# Reading a nanobody interface, mutation by mutation

The target is (4S)-4-hydroxy-5-phosphonooxypentane-2,3-dione isomerase from Pseudomonadota: MPNLVLVVNVTVNPEHTEALKPAMLENAANSVKEDGCLQFDVIQSQDDENTFLFYEVYIDADALASHRETPHFLKYWNMMQELGDGVKRTAQLHDLIS

The starting binder is a 119-residue nanobody: EVQLVESGGGVVQPGGSLRLSCAASGFIFKLDIFSWVRQAPGKGPEWVSSIFGPHGGILYADSVKGRFTISRDNSKNTLYLQMNSLRPEDTALYYCAKEDEFGFNRDYSSQGTLVTVSS

Computed backbone of the complex, before any changes:
Amino acid sequence: MPNLVLVVNVTVNPEHTEALKPAMLENAANSVKEDGCLQFDVIQSQDDENTFLFYEVYIDADALASHRETPHFLKYWNMMQELGDGVKRTAQLHDLIS
Amino acid sequence: EVQLVESGGGVVQPGGSLRLSCAASGFIFKLDIFSWVRQAPGKGPEWVSSIFGPHGGILYADSVKGRFTISRDNSKNTLYLQMNSLRPEDTALYYCAKEDEFGFNRDYSSQGTLVTVSS
Repeated sequence: MPNLVLVVNVTVNPEHTEALKPAMLENAANSVKEDGCLQFDVIQSQDDENTFLFYEVYIDADALASHRETPHFLKYWNMMQELGDGVKRTAQLHDLIS
Repeated sequence: EVQLVESGGGVVQPGGSLRLSCAASGFIFKLDIFSWVRQAPGKGPEWVSSIFGPHGGILYADSVKGRFTISRDNSKNTLYLQMNSLRPEDTALYYCAKEDEFGFNRDYSSQGTLVTVSS
């Protein structure tokens, strides 16, 4: 079974970026400590500092499900949701084929 | 195609309770993030609660914490929102949404179910 890749795109209203960015980084730093999370990169666009991409790799579906139960994920999700329309998020799953 | 059907709305007095249901068909429930979102008259959408995966990571908006309970029944492919101690400000059209399936915005793939809290 291939590892799973979650590609997340986040666009933040400019007034919220500096507050949300540390939360993105804290979530990433703790996520890579999970046994099932192989990679979690936070990528900021060079053309638009308010646009981010997360590149997340998990060993399987159970690992991604476990990640979404962690305190660090839940903290980040709550912070994002409190911003309402000030943050937009999409995510898409892929199979890692390399 | 993803179909979400909400039900259980109605008119209730302040302090009352309602249980909303969201029946889902045609998708894998294990990895999905589901949310309840509400829209009061004249306002934008407001996030209420999310539930994550089969083992039940759960979050609530501060405005409903302690009063609302989100749950899921995987055998029925159904999401629930138990609403207790209802207040007039809870009056809204309630939607369930699947967070990961669609583009840059939240998916509101249904008509919602109307909750009216009035004396």

The site spans a helical face of the target, from A61 to E82, and neighboring strands that include R89, A91, Q92 and L93. At the start, binder L31 rests near target A65, while binder I33, S50, F52 and L59 gather around target W77. Numbering runs sequentially along each chain, without an antibody scheme.

All structures and effects here come from a structure prediction model, and real binding may differ. Each round is compared with the baseline, the best design so far.

## Round 1: P54R

Q: Binder P54 only grazes target A65. What does a long, positive arginine do here?

A: It comes out behind in the prediction. R54 makes a backbone hydrogen bond with target R68, but the binder shifts, and its L31 and I33 lose their contacts with R68. That disruption may outweigh the gain.

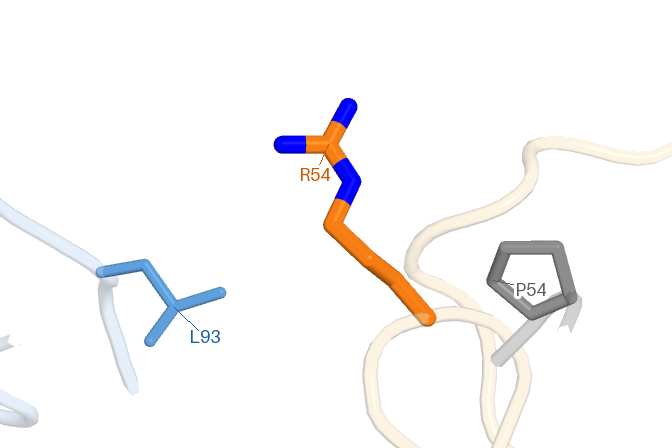
P54R near target L93, with the old binder overlaid on the new pose; the old side chain is gray, the new one orange and target residues blue. Throughout, dashed lines are the polar contacts of just the one model drawn; the text goes by what most predictions agree on, which may be fewer bonds.

## Round 2: L59T

Q: Binder L59 lies against target L74, W77 and N78. How does a smaller, polar threonine fare?

A: Predicted affinity rises sharply, and L59T enters the baseline. T59 hydrogen-bonds to target N78, which also gains a backbone hydrogen bond with binder Y60. Binder W47 now touches target N78 and E82. A short side chain with a hydroxyl probably suits the asparagine's amide and lets its neighbors approach.

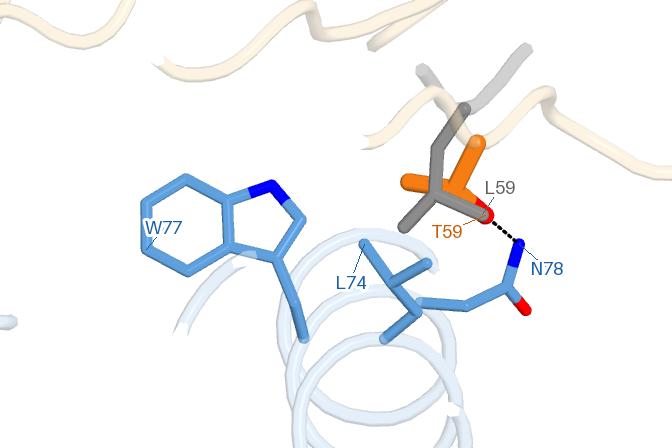
L59T with target L74, W77 and N78.

## Round 3: P54R

Q: With T59 in place, binder P54 has no consistent target contact. What does arginine do in this setting?

A: The calculation disfavors it again, although R54 forms a salt bridge with target D62. Both attempts fit the idea that proline's rigidity helps shape this loop.

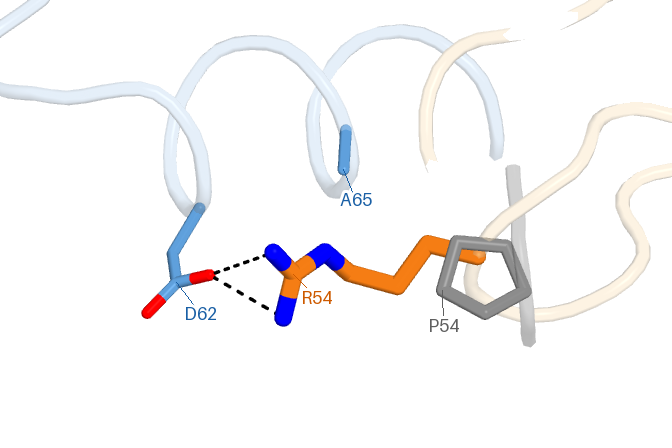
P54R with target D62 and A65.

## Round 4: F104G

Q: Binder F104 just brushes target R89. What happens when glycine removes the ring?

A: The design is predicted to bind better and becomes the baseline. The backbone of G104 hydrogen-bonds to that of target A91, and binder E101 gains salt bridges with target R68 and R89. Shedding bulk may let the loop settle against the strand.

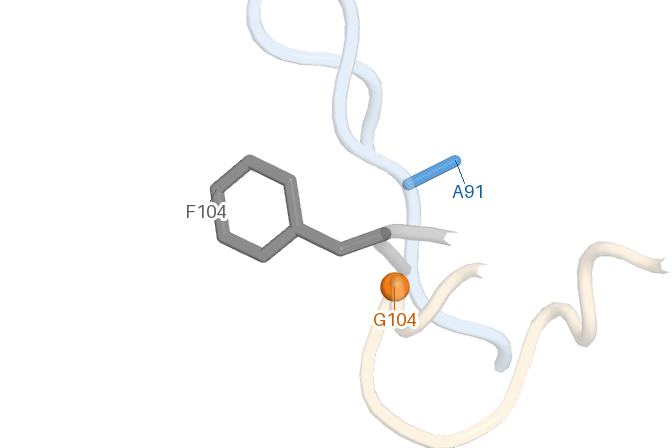
F104G with target A91, the old binder overlaid on the new pose.

## Round 5: L31G+F52L

Q: Binder L31 nestles against target A61, L64 and A65, with a backbone hydrogen bond to R68. Binder F52 contacts target R68, F73, L74 and W77. What if both shrink?

A: Predicted affinity falls steeply. G31 keeps only the backbone bond, L52 reaches the same partners as before, and binder E101 loses its bridge to target R89. Reduced hydrophobic burial is a likely cause, though the two mutations cannot be judged separately.

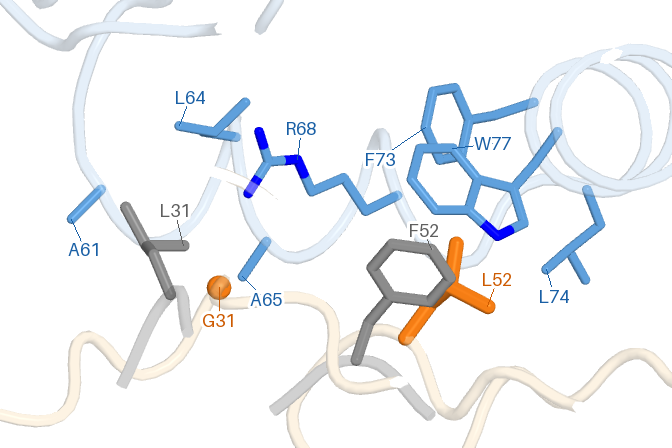
L31G+F52L with target A61, L64, A65, R68, F73, L74 and W77.

## Round 6: F102L+G103T

Q: Binder F102 leans on target L93 and makes a backbone hydrogen bond with Q92, while binder G103 skims target A91 and Q92. How do leucine and threonine compare?

A: The pair comes out ahead in the prediction, and both join the baseline. L102 keeps the bond but loses the packing, T103 grazes target Q92, and binder E101 gains contact with target A91. The loop may sit more favorably, but neither mutation can take the credit alone.

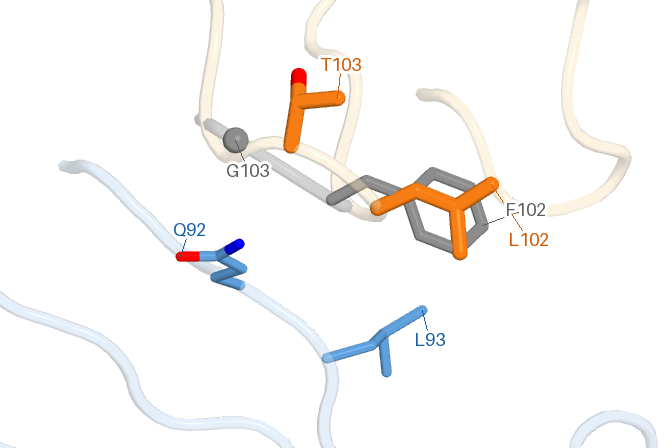
F102L+G103T with target Q92 and L93.

## Round 7: D100E

Q: Binder D100 has no lasting contact with the target. Does a longer acid matter?

A: Predicted affinity is about unchanged, so D100 stays. E100 finds no partner either, which may explain the result, although binder T59 adds packing against target N78.

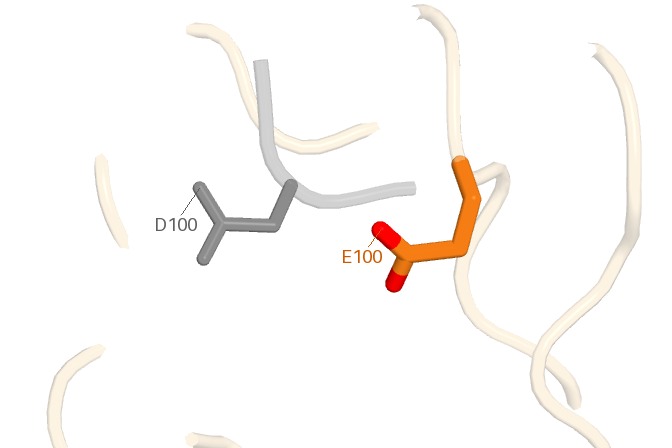
D100E, the old binder overlaid on the new pose, with no target residue near enough to draw.

## Round 8: L102K

Q: Binder L102 meets target Q92 through a backbone hydrogen bond. What does a charged lysine change?

A: Very little, by the model, and the baseline stands. K102 makes the same bond, which presumably depends little on which of these side chains is present.

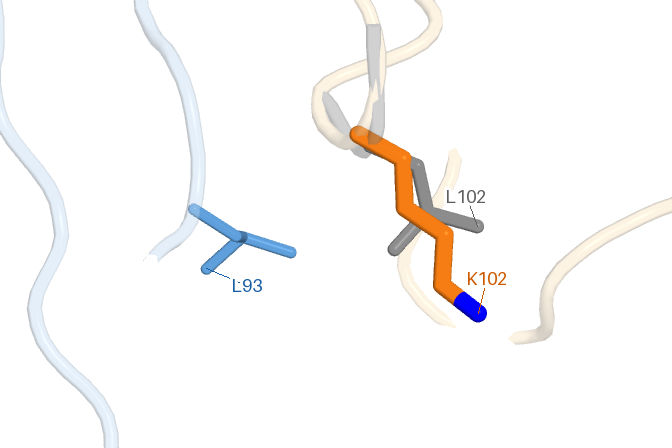
L102K with target L93.

## Round 9: H55G+G57T

Q: Binder H55 lightly touches target E69, and binder G57 brushes target R68 and E69. What if one loses its side chain and the other gains one?

A: The design comes out level in the prediction and is not kept. G55 loses contact, while T57 rests against target E69 and L74. The effects may be small or may cancel.

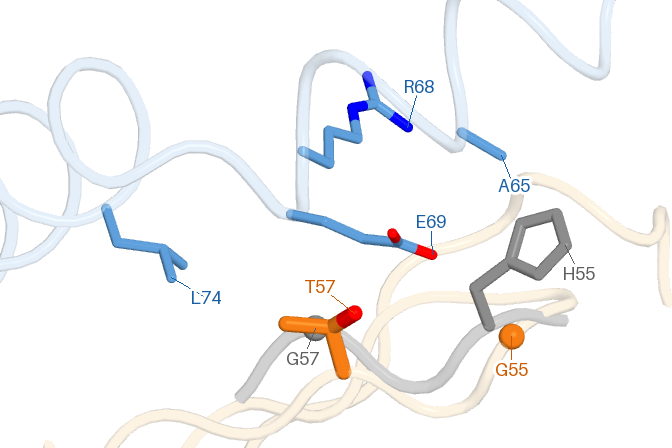
H55G+G57T with target A65, R68, E69 and L74.

## Round 10: G104L

Q: In the current baseline, binder G104 only skims target A91 and Q92. How does leucine do there?

A: It is predicted to bind worse, despite packing against target Q92. Glycine has now come out ahead of both phenylalanine and leucine, suggesting that the loop needs room or flexibility here.

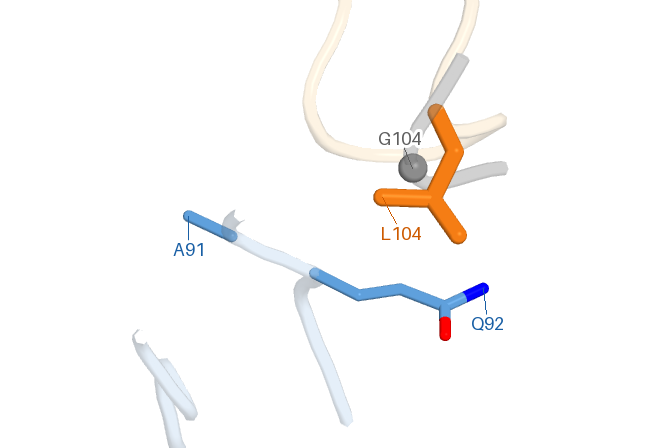
G104L with target A91 and Q92.

## Round 11: E101V

Q: Binder E101 forms salt bridges with target R68 and R89, lies against A91 and L93, and pairs its backbone with that of L93. What follows from a nonpolar valine?

A: Predicted affinity falls. The binder repositions, leaving V101 against target A65 with a backbone hydrogen bond to R68, and binder L31 loses much of its contact. The acid probably anchors the loop between the two arginines.

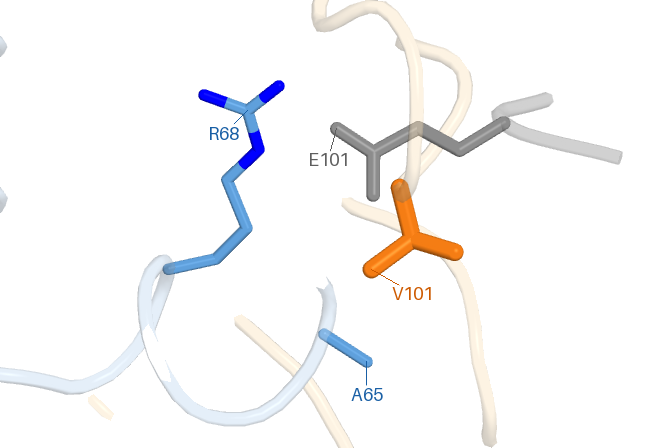
E101V with target A65 and R68, the old binder overlaid on the new pose.

## Round 12: S50Y+I58E

Q: Binder S50 touches and hydrogen-bonds to target W77, while binder I58 hardly reaches target L74. How do tyrosine and glutamate fare?

A: The calculation strongly disfavors them. Y50 contacts target W77 and Q81, with its hydrogen bond now going to Q81, and E58 stays marginal. Binder W47 and D62 lose contacts with target E82. Crowding by tyrosine is plausible, but the new charge could also contribute.

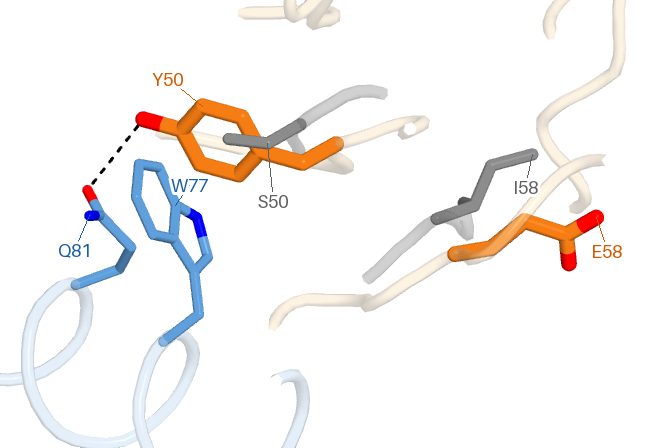
S50Y+I58E with target W77 and Q81.

## Round 13: F52M+L102G

Q: Binder F52 sits among target R68, F73, L74 and W77, and binder L102 has its backbone bond with target Q92. What do two more flexible residues do?

A: This design is less likely to bind, by the model. M52 keeps the same neighbors, while G102 loses steady contact. A poorer fit without the flat ring, a looser loop, or both could be responsible.

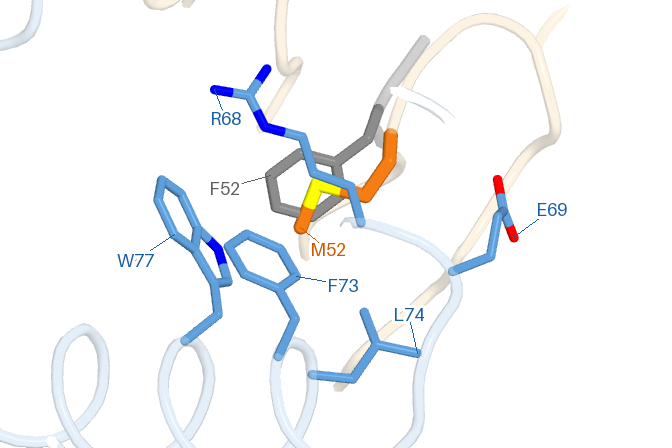
F52M with target R68, E69, F73, L74 and W77.

## Round 14: E101D+R106G

Q: Binder E101 links target R68, R89, A91 and L93, whereas binder R106 now has no stable target partner. What if the acid shortens and the arginine goes?

A: The pair comes out far behind in the prediction. D101 still bridges to target R68 but loses R89 and the strand packing, and its backbone bond moves to Q92. Aspartate may be too short, though R106G might also unsettle the loop.

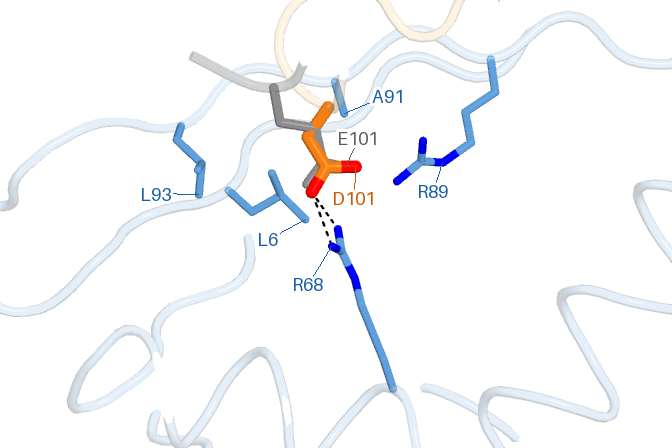
E101D with target L6, R68, R89, A91 and L93.

## Round 15: E99D

Q: Binder E99 also forms a salt bridge with target R89. What does shortening this acid do?

A: Predicted affinity holds about steady, and E99 stays. D99 loses the bridge, so that contact seems dispensable, perhaps because binder E101 already engages the same arginine.

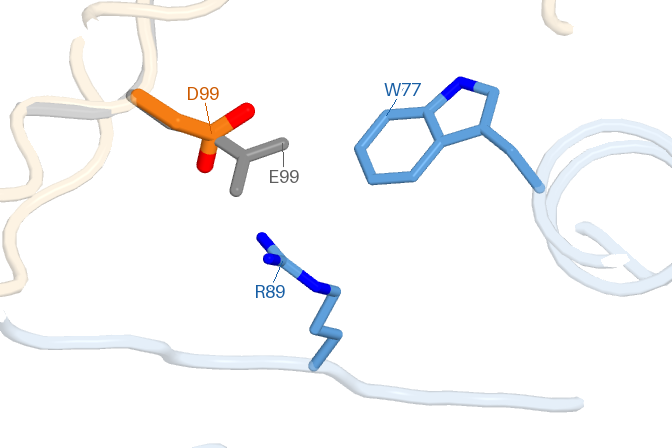
E99D with target W77 and R89.

## Round 16: I33E

Q: Binder I33 rests on target W77. How does a negative charge fare here?

A: It is predicted to bind far worse. E33 forms a salt bridge with target R68, but the binder moves and its L31 loses contact with target L64, A65 and R68. The charge pair apparently cannot replace the nonpolar fit.

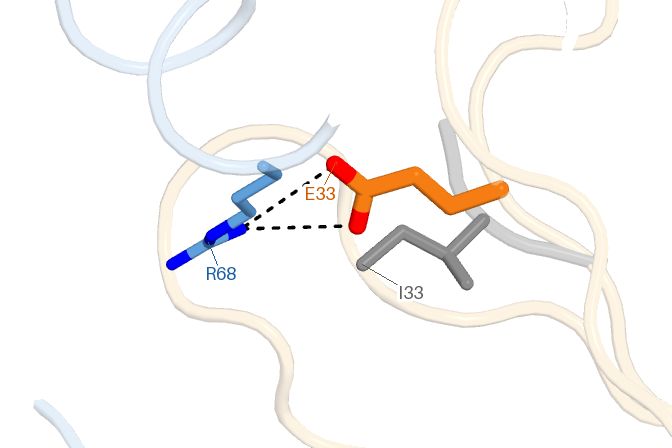
I33E with target R68, the old binder overlaid on the new pose.

## Round 17: L31Y

Q: Binder L31 covers target A61, L64 and A65 and has a backbone bond with R68. What does a larger tyrosine do?

A: It is disfavored by the calculation. Y31 hydrogen-bonds to target D62 and lies against D62 and A65, but the pose changes and binder E101 loses both salt bridges. The ring may be too large for leucine's place.

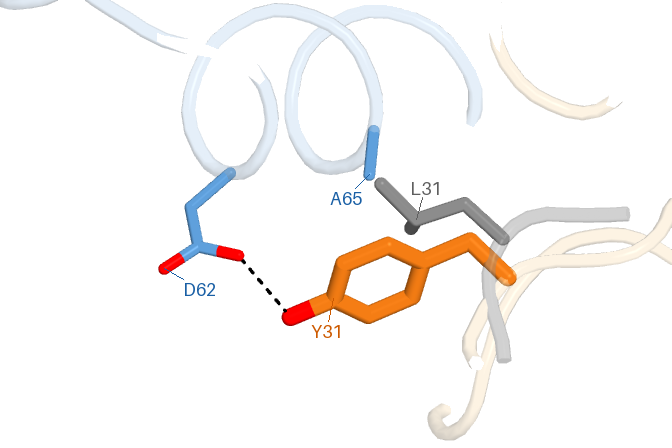
L31Y with target D62 and A65, the old binder overlaid on the new pose.

## The resulting design

The best design is the baseline from round 6, carrying L59T+F102L+G103T+G104 in place of F104, or L59T+F102L+G103T+F104G in full. It is predicted to bind far better than the start, and its interface is modelled with confidence.

Final sequence: EVQLVESGGGVVQPGGSLRLSCAASGFIFKLDIFSWVRQAPGKGPEWVSSIFGPHGGITYADSVKGRFTISRDNSKNTLYLQMNSLRPEDTALYYCAKEDELTGNRDYSSQGTLVTVSS

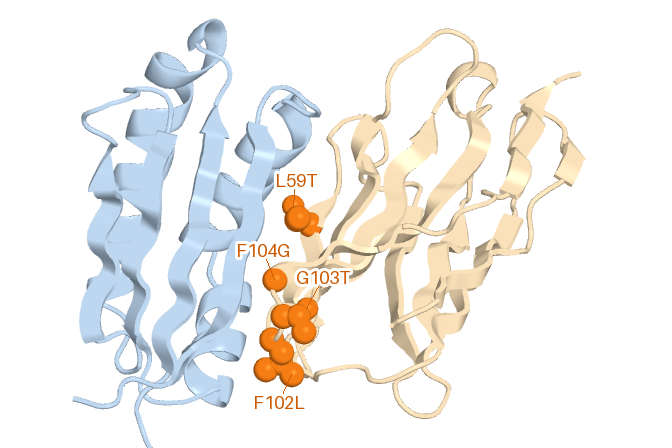
The whole final complex, with the target pale blue, the binder pale orange and side chains that differ from the start as orange spheres.

## What this target wants

On the helical face, the predictions favor well-fitted nonpolar side chains: binder L31 against target A61, L64 and A65, and binder I33 against target W77. Binder F52 and the small S50 also seem worth keeping beside that tryptophan, though each is changed only in combination. At binder position 59, the model prefers a threonine that hydrogen-bonds to target N78, supported by binder W47 and Y60.

Along the strand, the predictions favor a glutamate at binder position 101 that reaches both target R68 and R89, backbone hydrogen bonds to target Q92 and L93, and glycine at binder position 104. Binder position 102 accepts leucine or lysine.

They argue against bulk at binder position 104, tyrosine at 31, glutamate at 33 and arginine at 54. A new salt bridge or hydrogen bond does not by itself raise predicted affinity, especially when the binder shifts away from the contacts it already has.